# A Nanobody Against a DUF3168 Protein

A proline sat in a loop just beyond a helix, with a phenylalanine beside it and no backbone NH to offer a partner. It marked the site where a 118-residue nanobody met its target, a DUF3168 domain-containing protein from Bacilli. Every structure and binding outcome here was computed, not measured.

Target sequence: MIEFLETLNLMFREVFPESYLDTNDSEEIIYPYLTYSLNLENINRNTDGFYLDIDIFDNGSSTKNIYNIESLIRHHFDYELKFTDDIFLRYYFQRSIPIPTLSDTLKRRNMQLYCKIDWRNK

Starting nanobody: EVQLVESGGGLVQPGRSLTLSCAASGFTVRLRFTGWYRQAPGKQRELVAAIRRDVEIYADSVKGRFTISRDNAKNSIYLQMNSLRPEDTALYYCAAAVREGKRFNHYWGQGTQVTVSS

Backbone model:
């Protein structure tokens, strides 16, 4: 689990450096940034996979940067499937929705992916 | 080894233009998140513009005035800064996020000063 989460963090930070697991606890926030969370409740019920909830934040007049970051995330998963030596991930885009904030200039969107785990065959 | 070398800073009058250059070695700029950050005295560092593949990101304060671009053959990125304002005065850094094995590293250039004043 810890090695898996470390690998996932490297993957997100390679796509976009201001990527944080669960929360951005930095004292000074650099926009845009993203947070990601694993939905572990679904892993044991339905498939060999997990859900990623990705929240993307920007401070500005539009969501253009946020859509561009979503594009980087989707593109990265299409071309870089190897996760570890024995694990390949396939992802399935689920949704992207706006999330209200308390500020007229703080923009937030939630992007959800389902990540299916493919074990390497002999 | 990863190296980033900025050039093109200087003193300019408000309303004028300036082009910053960043030559990179040790990685391919197209495949990595690369861009420009700036830090004014007494302020925190902020992202100005970044590029990865064909996707560009801009700070709200520079949209419509600054343009980031990449020359893959020269392994370089550029920042075209138009309609410069005194508040654009800062030390500008070229930066890249590079994965090296199981480590993630954020590399920075030495910075190039841009000063906008009458």
């Amino acid at each position: 689990m810890i090695e898996f989460l470390e690998t996932l963090n490297l993957m997100f930070r390679e796509v976009f450096p201001e990527s944080y697991l669960d929360t951005n606890d930095s004292e000074e926030i650099i926009y845009p940034y993203l947070t990601y969370s694993l939905n572990l409740e679904n892993i044991n019920r339905n498939t060999d996979g997990f859900y990623l909830d990705i929240d993307i934040f920007d401070n500005g007049s539009s969501t253009k940067n946020i859509y561009n970051i979503e594009s980087l995330i989707r593109h990265h998963f299409d071309y870089e499937l190897k996760f570890t030596d024995d694990i390949f991930l396939r992802y399935y885009f689920q949704r992207s929705i706006p999330i209200p904030t308390l500020s007229d200039t703080l923009k937030r969107r939630n992007m959800q992916l389902y990540c299916k785990i493919d074990w390497r065959n002999k | 080894e990863v190296q980033l070398v900025e050039s093109g800073g200087g003193l300019v009058q408000p309303g004028r233009s300036l082009t910053l250059s960043c030559a990179a070695s040790g990685f391919t700029v197209r495949l990595r998140f690369t861009g420009w950050y700036r830090q004014a005295p007494g302020k925190q560092r902020e992202l100005v513009a970044a590029i990865r593949r064909d996707v560009e990101i801009y700070a709200d304060s520079v949209k419509g005035r600054f343009t980031i671009s990449r020359d893959n053959a020269k392994n370089s990125i550029y920042l075209q800064m138009n309609s410069l304002r005194p508040e654009d005065t800062a030390l500008y850094y070229c930066a890249a996020a590079v994965r090296e094995g199981k480590r993630f590293n954020h590399y920075w250039g030495q910075g190039t000063q841009v000063t906008v004043s009458s």

Numbering ran sequentially along each chain, without an antibody scheme. Each round made one replacement in the current lead, initially the starting nanobody.

## CDR1, CDR2 and the surface around target Phe16

In round 1, the binder received methionine in place of Ile57, a CDR2 residue that lay against target Phe16, Pro32, Asn65 and Ile69. What followed for predicted binding was impairment. Methionine kept Phe16 and Ile69 and reached target Asn68, but left Asn65 and Pro32, the latter now touched by binder Leu47. Its flexible chain may have fitted less snugly.

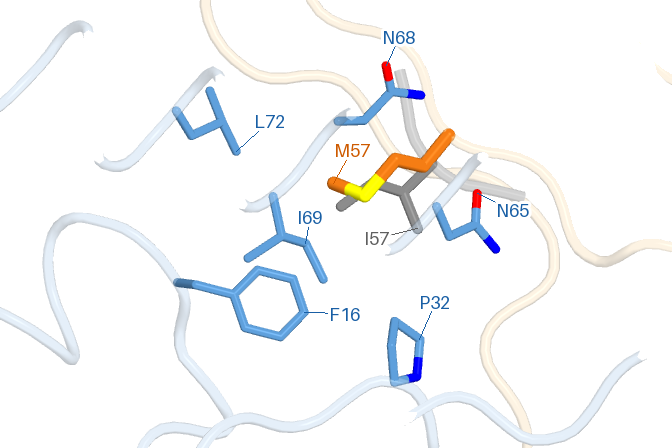
Methionine (orange) in place of binder Ile57 (gray), with target residues including Phe16, Asn65 and Ile69 in blue. Throughout, dashed lines are the polar contacts of just the one model drawn; the text follows the consensus of the predictions, so the two can differ.

Round 2 put serine in place of Phe33, whose ring extended from CDR1 onto target Phe16 and Pro17. The computed binding call was a large loss. No reliable pose emerged, but a small polar side chain presumably could not cover that nonpolar patch.

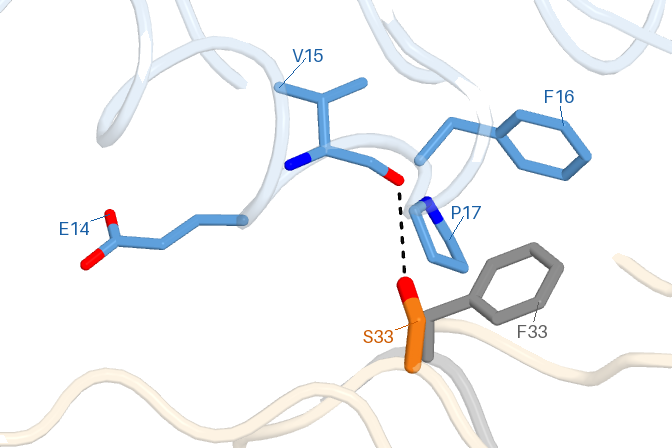
Serine in place of binder Phe33, near target Phe16 and Pro17.

Round 3 tried phenylalanine in place of CDR2's Tyr58, whose backbone hydrogen-bonded to target Asn65. Basically, this left predicted binding where it was. The backbone bond persisted, suggesting that the tyrosine hydroxyl added little. The lead kept tyrosine, since ties were not carried forward.

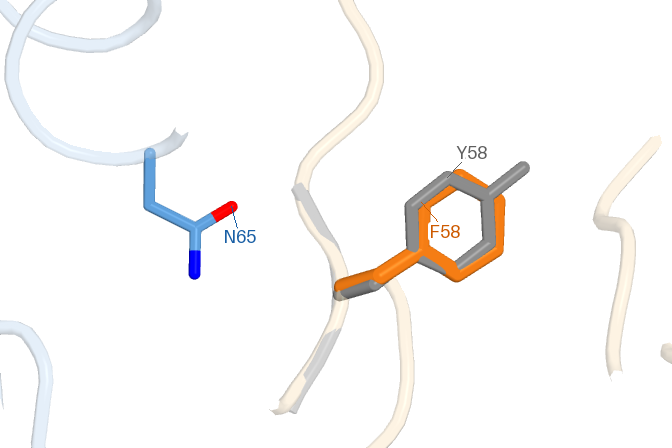
Phenylalanine in place of binder Tyr58, beside target Asn65.

## Along the target's helices

Round 4 placed tyrosine in place of Arg99, a CDR3 residue that rested on target Glu14 and formed a salt bridge with it. Modelled binding trailed far behind that of the current lead. The variant could not be placed with confidence; losing the positive charge opposite Glu14 was one plausible cause.

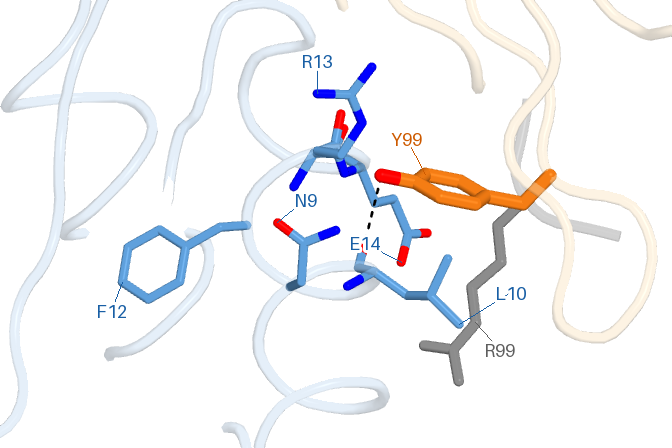
Tyrosine in place of binder Arg99, near target Leu10, Arg13 and Glu14.

In round 5, the binder took threonine in place of Arg53, which leaned on target His75 from CDR2 and hydrogen-bonded to it. The prediction showed essentially no net effect on binding. Threonine only grazed target Leu72, while binder Arg52 gained a hydrogen bond to the backbone of target Glu14. Either the His75 contact was worth little or the new bond offset its loss.

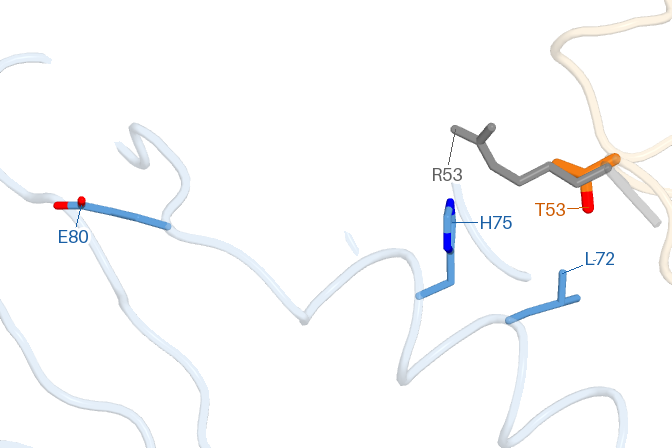
Threonine in place of binder Arg53, with target Leu72 and His75.

Round 6 put glutamate in place of Phe104, a CDR3 ring lying on target Arg13 and Pro17. The call for predicted binding was a loss. Glutamate touched target Leu10 and formed a salt bridge with Arg13, but left Pro17. Binder Ala97 also lost Pro17, and binder Ile57 lost target Pro32. The charge pair apparently could not repay the missing nonpolar packing.

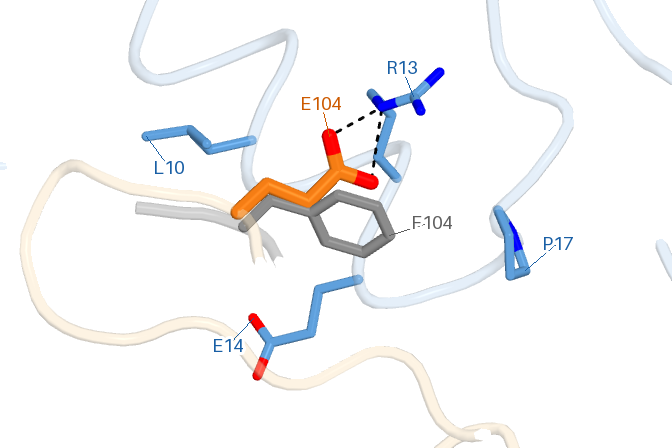
Glutamate in place of binder Phe104, with target Leu10, Arg13 and Pro17.

## Around target Phe16 and Pro17

Round 7 tried phenylalanine in place of binder Ile57, the residue contacting target Phe16, Pro32, Asn65 and Ile69. In effect, this pushed expected binding neither up nor down. The ring gave up Pro32 and added target Asn68 and Leu72, while Lys63 in the binder's framework lost its hydrogen bond to target Ser62. These changes may have cancelled out.

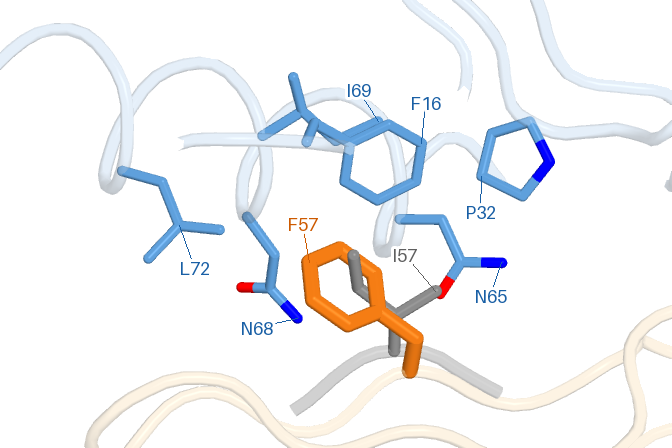
Phenylalanine in place of binder Ile57, among target Phe16, Asn68, Ile69 and Leu72.

Round 8 introduced isoleucine in place of CDR3's Ala97, which touched target Pro17. This variant's predicted binding fell short of the current lead's. Isoleucine still met Pro17, but binder Phe104 no longer did, suggesting that the added bulk displaced the ring. A new hydrogen bond from binder Arg52 to the target's Glu14 backbone evidently did not compensate.

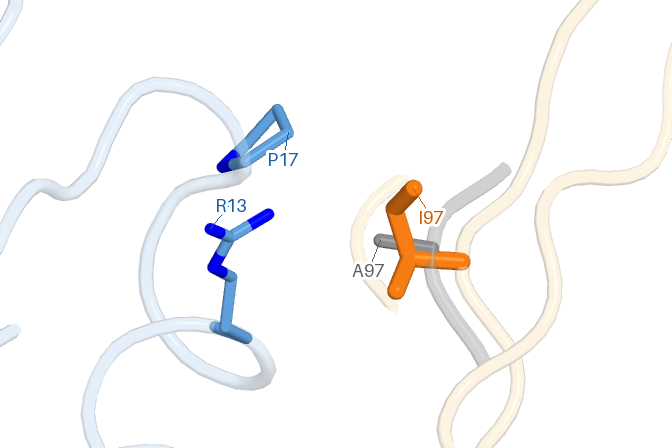
Isoleucine in place of binder Ala97, near target Arg13 and Pro17.

In round 9, the binder was given tryptophan in place of Ile57, amid target Phe16, Pro32, Asn65 and Ile69. Severe impairment of computed binding followed. There was no trustworthy pose to inspect. Since phenylalanine had been tolerated, the larger double ring probably exceeded the available space.

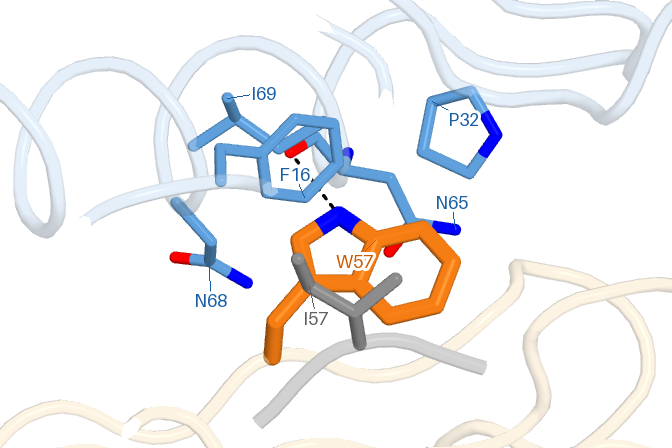
Tryptophan in place of binder Ile57, with target Phe16, Pro32 and Ile69.

## CDR3 and the target's glutamates

Round 10 put lysine in place of binder Arg99, the salt-bridge partner of target Glu14. The modelled binding call was a loss. Lysine settled against target Leu10 and made no bridge. Charge alone therefore seemed insufficient: arginine's reach and broad guanidinium group probably suited Glu14 in a way that neither lysine nor tyrosine could.

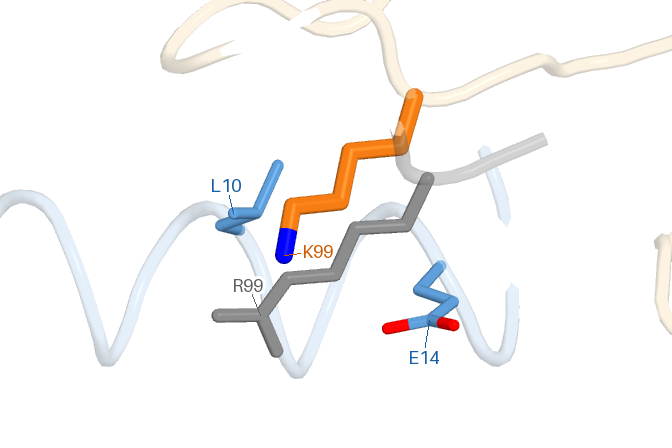
Lysine in place of binder Arg99, with target Leu10 and Glu14.

Round 11 tried arginine in place of CDR3's Lys102, which formed a salt bridge with target Glu3. Basically, this moved predicted binding nowhere. Arginine made the same bridge, so either positive side chain appeared adequate here.

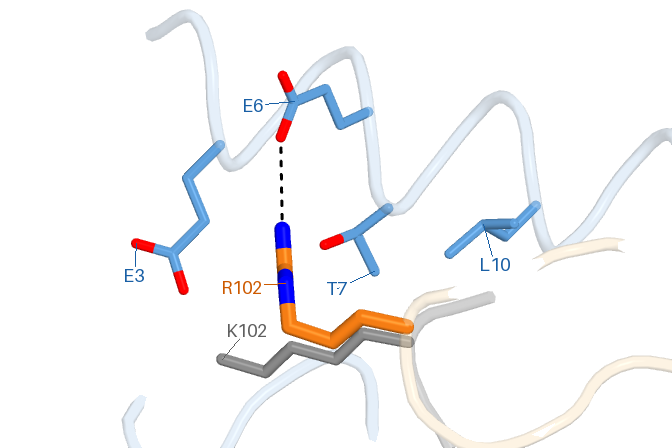
Arginine in place of binder Lys102, near target Glu3.

## The CDR2 face

Round 12 brought tyrosine in place of binder Arg52, which lay against target Leu72. Expected binding trailed that of the current lead. Tyrosine kept Leu72 and added target Val15, but framework Asp60 lost its hydrogen bond to the backbone of target Ser61. The rigid ring may have shifted the binder, though the contacts gave no clear explanation.

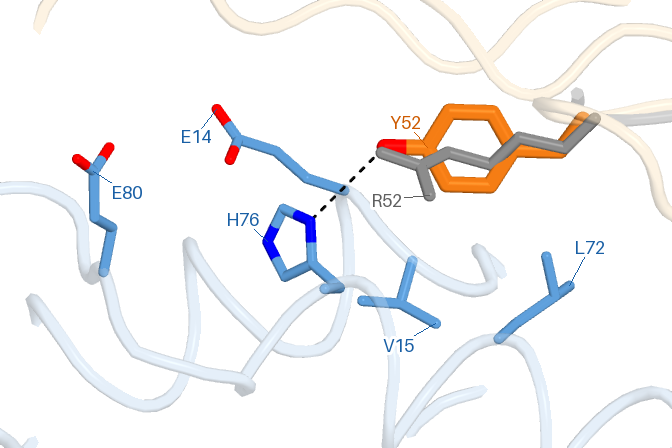
Tyrosine in place of binder Arg52, with target Val15 and Leu72.

In round 13, the binder received proline in place of Tyr58, whose main chain bonded to target Asn65. What followed was a large impairment in predicted binding. Modelling gave no dependable pose. Proline lacks an amide hydrogen and restricts backbone angles, so it likely disrupted the main-chain pairing that phenylalanine had preserved.

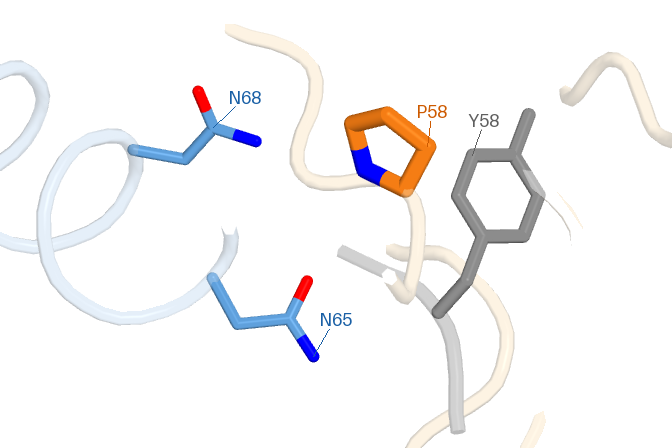
Proline in place of binder Tyr58, near target Asn65 and Asn68.

Round 14 put leucine in place of binder Ile57, which touched target Phe16, Pro32, Asn65 and Ile69. The computed binding call was a gain, and this variant became the current lead. Leucine kept those neighbours except Pro32. Elsewhere, binder Arg99 reached target Leu10, and binder Asp60 lost its bond to the target's Ser61 backbone. The contacts did not explain the gain, but branching farther from the backbone may have eased the fit.

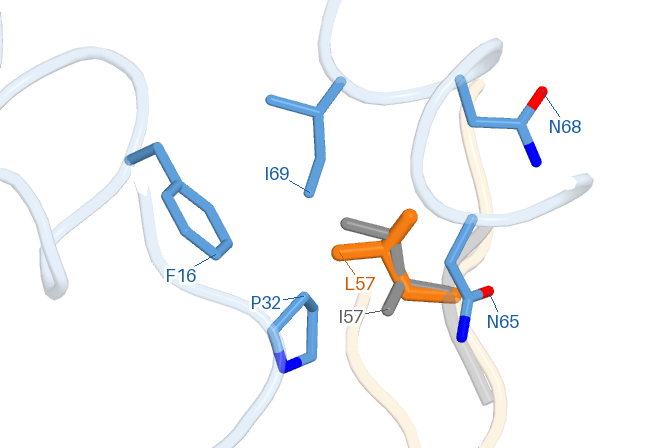
Leucine in place of binder Ile57, among target Phe16, Asn65 and Ile69.

Round 15 tried lysine in place of binder Arg52, which now touched target Val15 and Leu72 and hydrogen-bonded to the target's Glu14 backbone. This pushed predicted binding upward, and Lys52 joined Leu57 in the current lead. Lysine kept the bond and Leu72 but released Val15. With no contact added, the cause was uncertain; a slimmer chain perhaps fitted better than arginine or tyrosine.

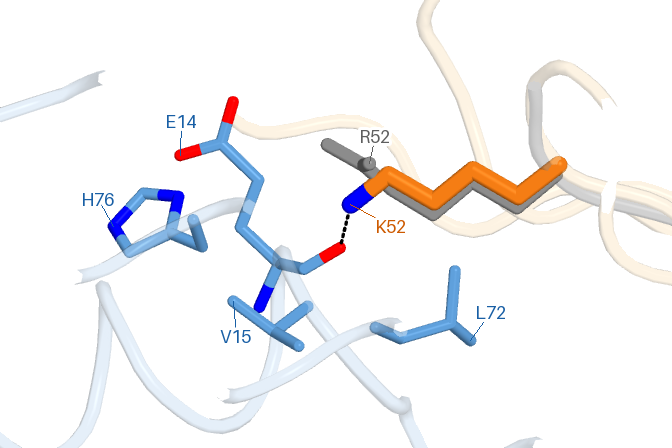
Lysine in place of binder Arg52, with target Glu14, Val15 and Leu72.

Round 16 put isoleucine back in place of binder Leu57, which rested on target Phe16, Asn65 and Ile69. Modelled binding fell behind that of the current lead. Isoleucine regained target Pro32 but lost Phe16, and binder Arg99 stopped packing against target Glu14. Leucine's shape again seemed the better fit, and it stayed.

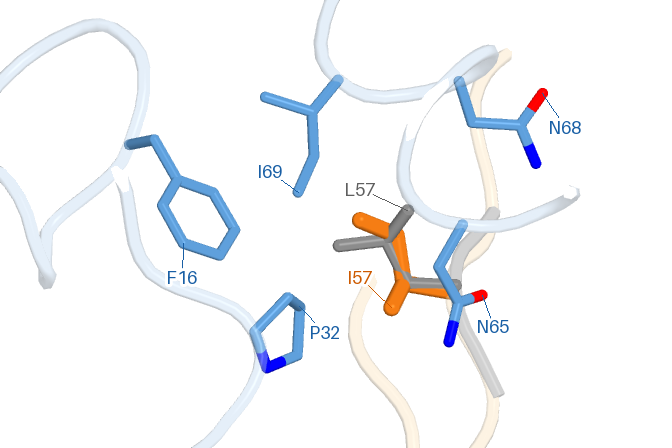
Isoleucine in place of binder Leu57, with target Phe16, Pro32 and Ile69.

## CDR1 and CDR3 over target Pro17

In round 17, the binder took isoleucine in place of Phe33, which by then touched target Phe16, Pro17 and Leu72. Predicted binding was heavily impaired. No credible pose was found. Taken with the serine result, this suggested that the position needed a broad, flat ring and that hydrophobicity alone was insufficient.

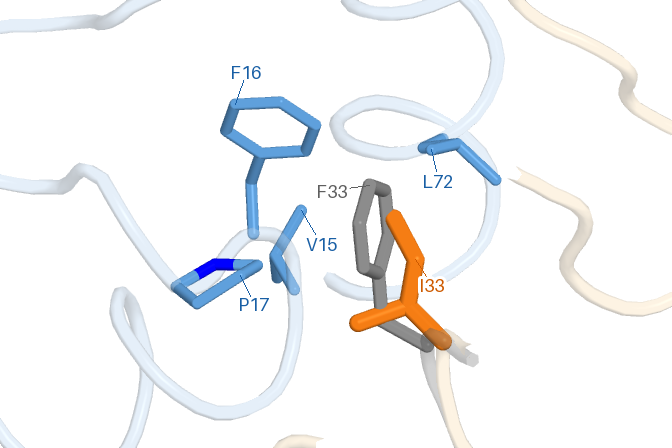
Isoleucine in place of binder Phe33, near target Phe16, Pro17 and Leu72.

Round 18 tried methionine in place of His106, a CDR3 residue set against target Pro17. The call for predicted binding was a gain, and the replacement was kept. Methionine also touched Pro17, while binder Lys52 traded its bond to the target's Glu14 backbone for contact with target Val15. A pliable nonpolar chain plausibly matched the proline ring better than polar histidine had.

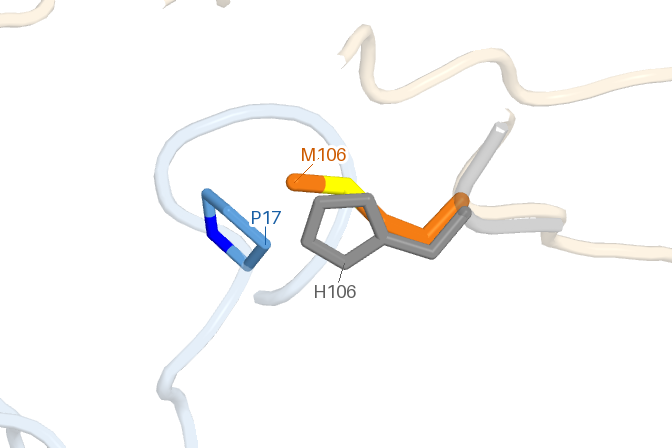
Methionine in place of binder His106, beside target Pro17.

## The whole interface

The best design carried leucine in place of Ile57, lysine in place of Arg52 and methionine in place of His106. Its predicted binding far surpassed that of the starting nanobody, and its interface was modelled with confidence.

Final nanobody: EVQLVESGGGLVQPGRSLTLSCAASGFTVRLRFTGWYRQAPGKQRELVAAIKRDVELYADSVKGRFTISRDNAKNSIYLQMNSLRPEDTALYYCAAAVREGKRFNMYWGQGTQVTVSS

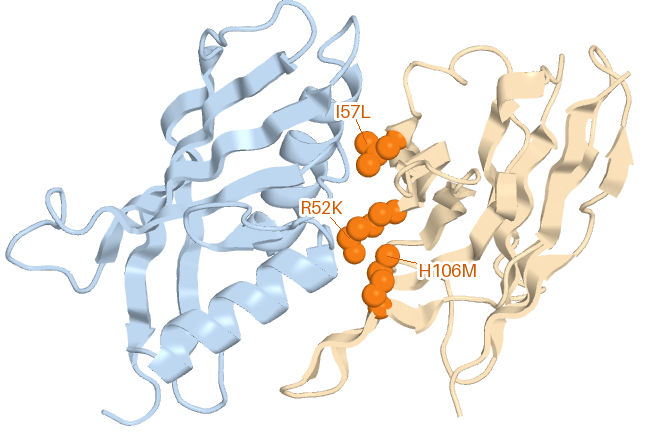
The final complex, with the target pale blue, the binder pale orange and side chains that differ from the start as orange spheres.

The predictions favored nonpolar cover for target Phe16 and Pro17. On the binder, that meant phenylalanine at 33 and 104, a small alanine at 97, methionine at 106 and leucine at 57. Around this core, they favored arginine at 99 to pair with target Glu14, lysine at 52 beside target Leu72, and a backbone at 58 able to hydrogen-bond to target Asn65. They tolerated threonine at binder position 53, phenylalanine at 58 and arginine at 102.

The replacements most strongly disfavored in the binder were serine or isoleucine at 33, tryptophan at 57, proline at 58 and tyrosine at 99. Predicted binding also suffered with tyrosine at 52, methionine at 57, isoleucine at 97, lysine at 99 and glutamate at 104, where even a new salt bridge did not make up for the ring.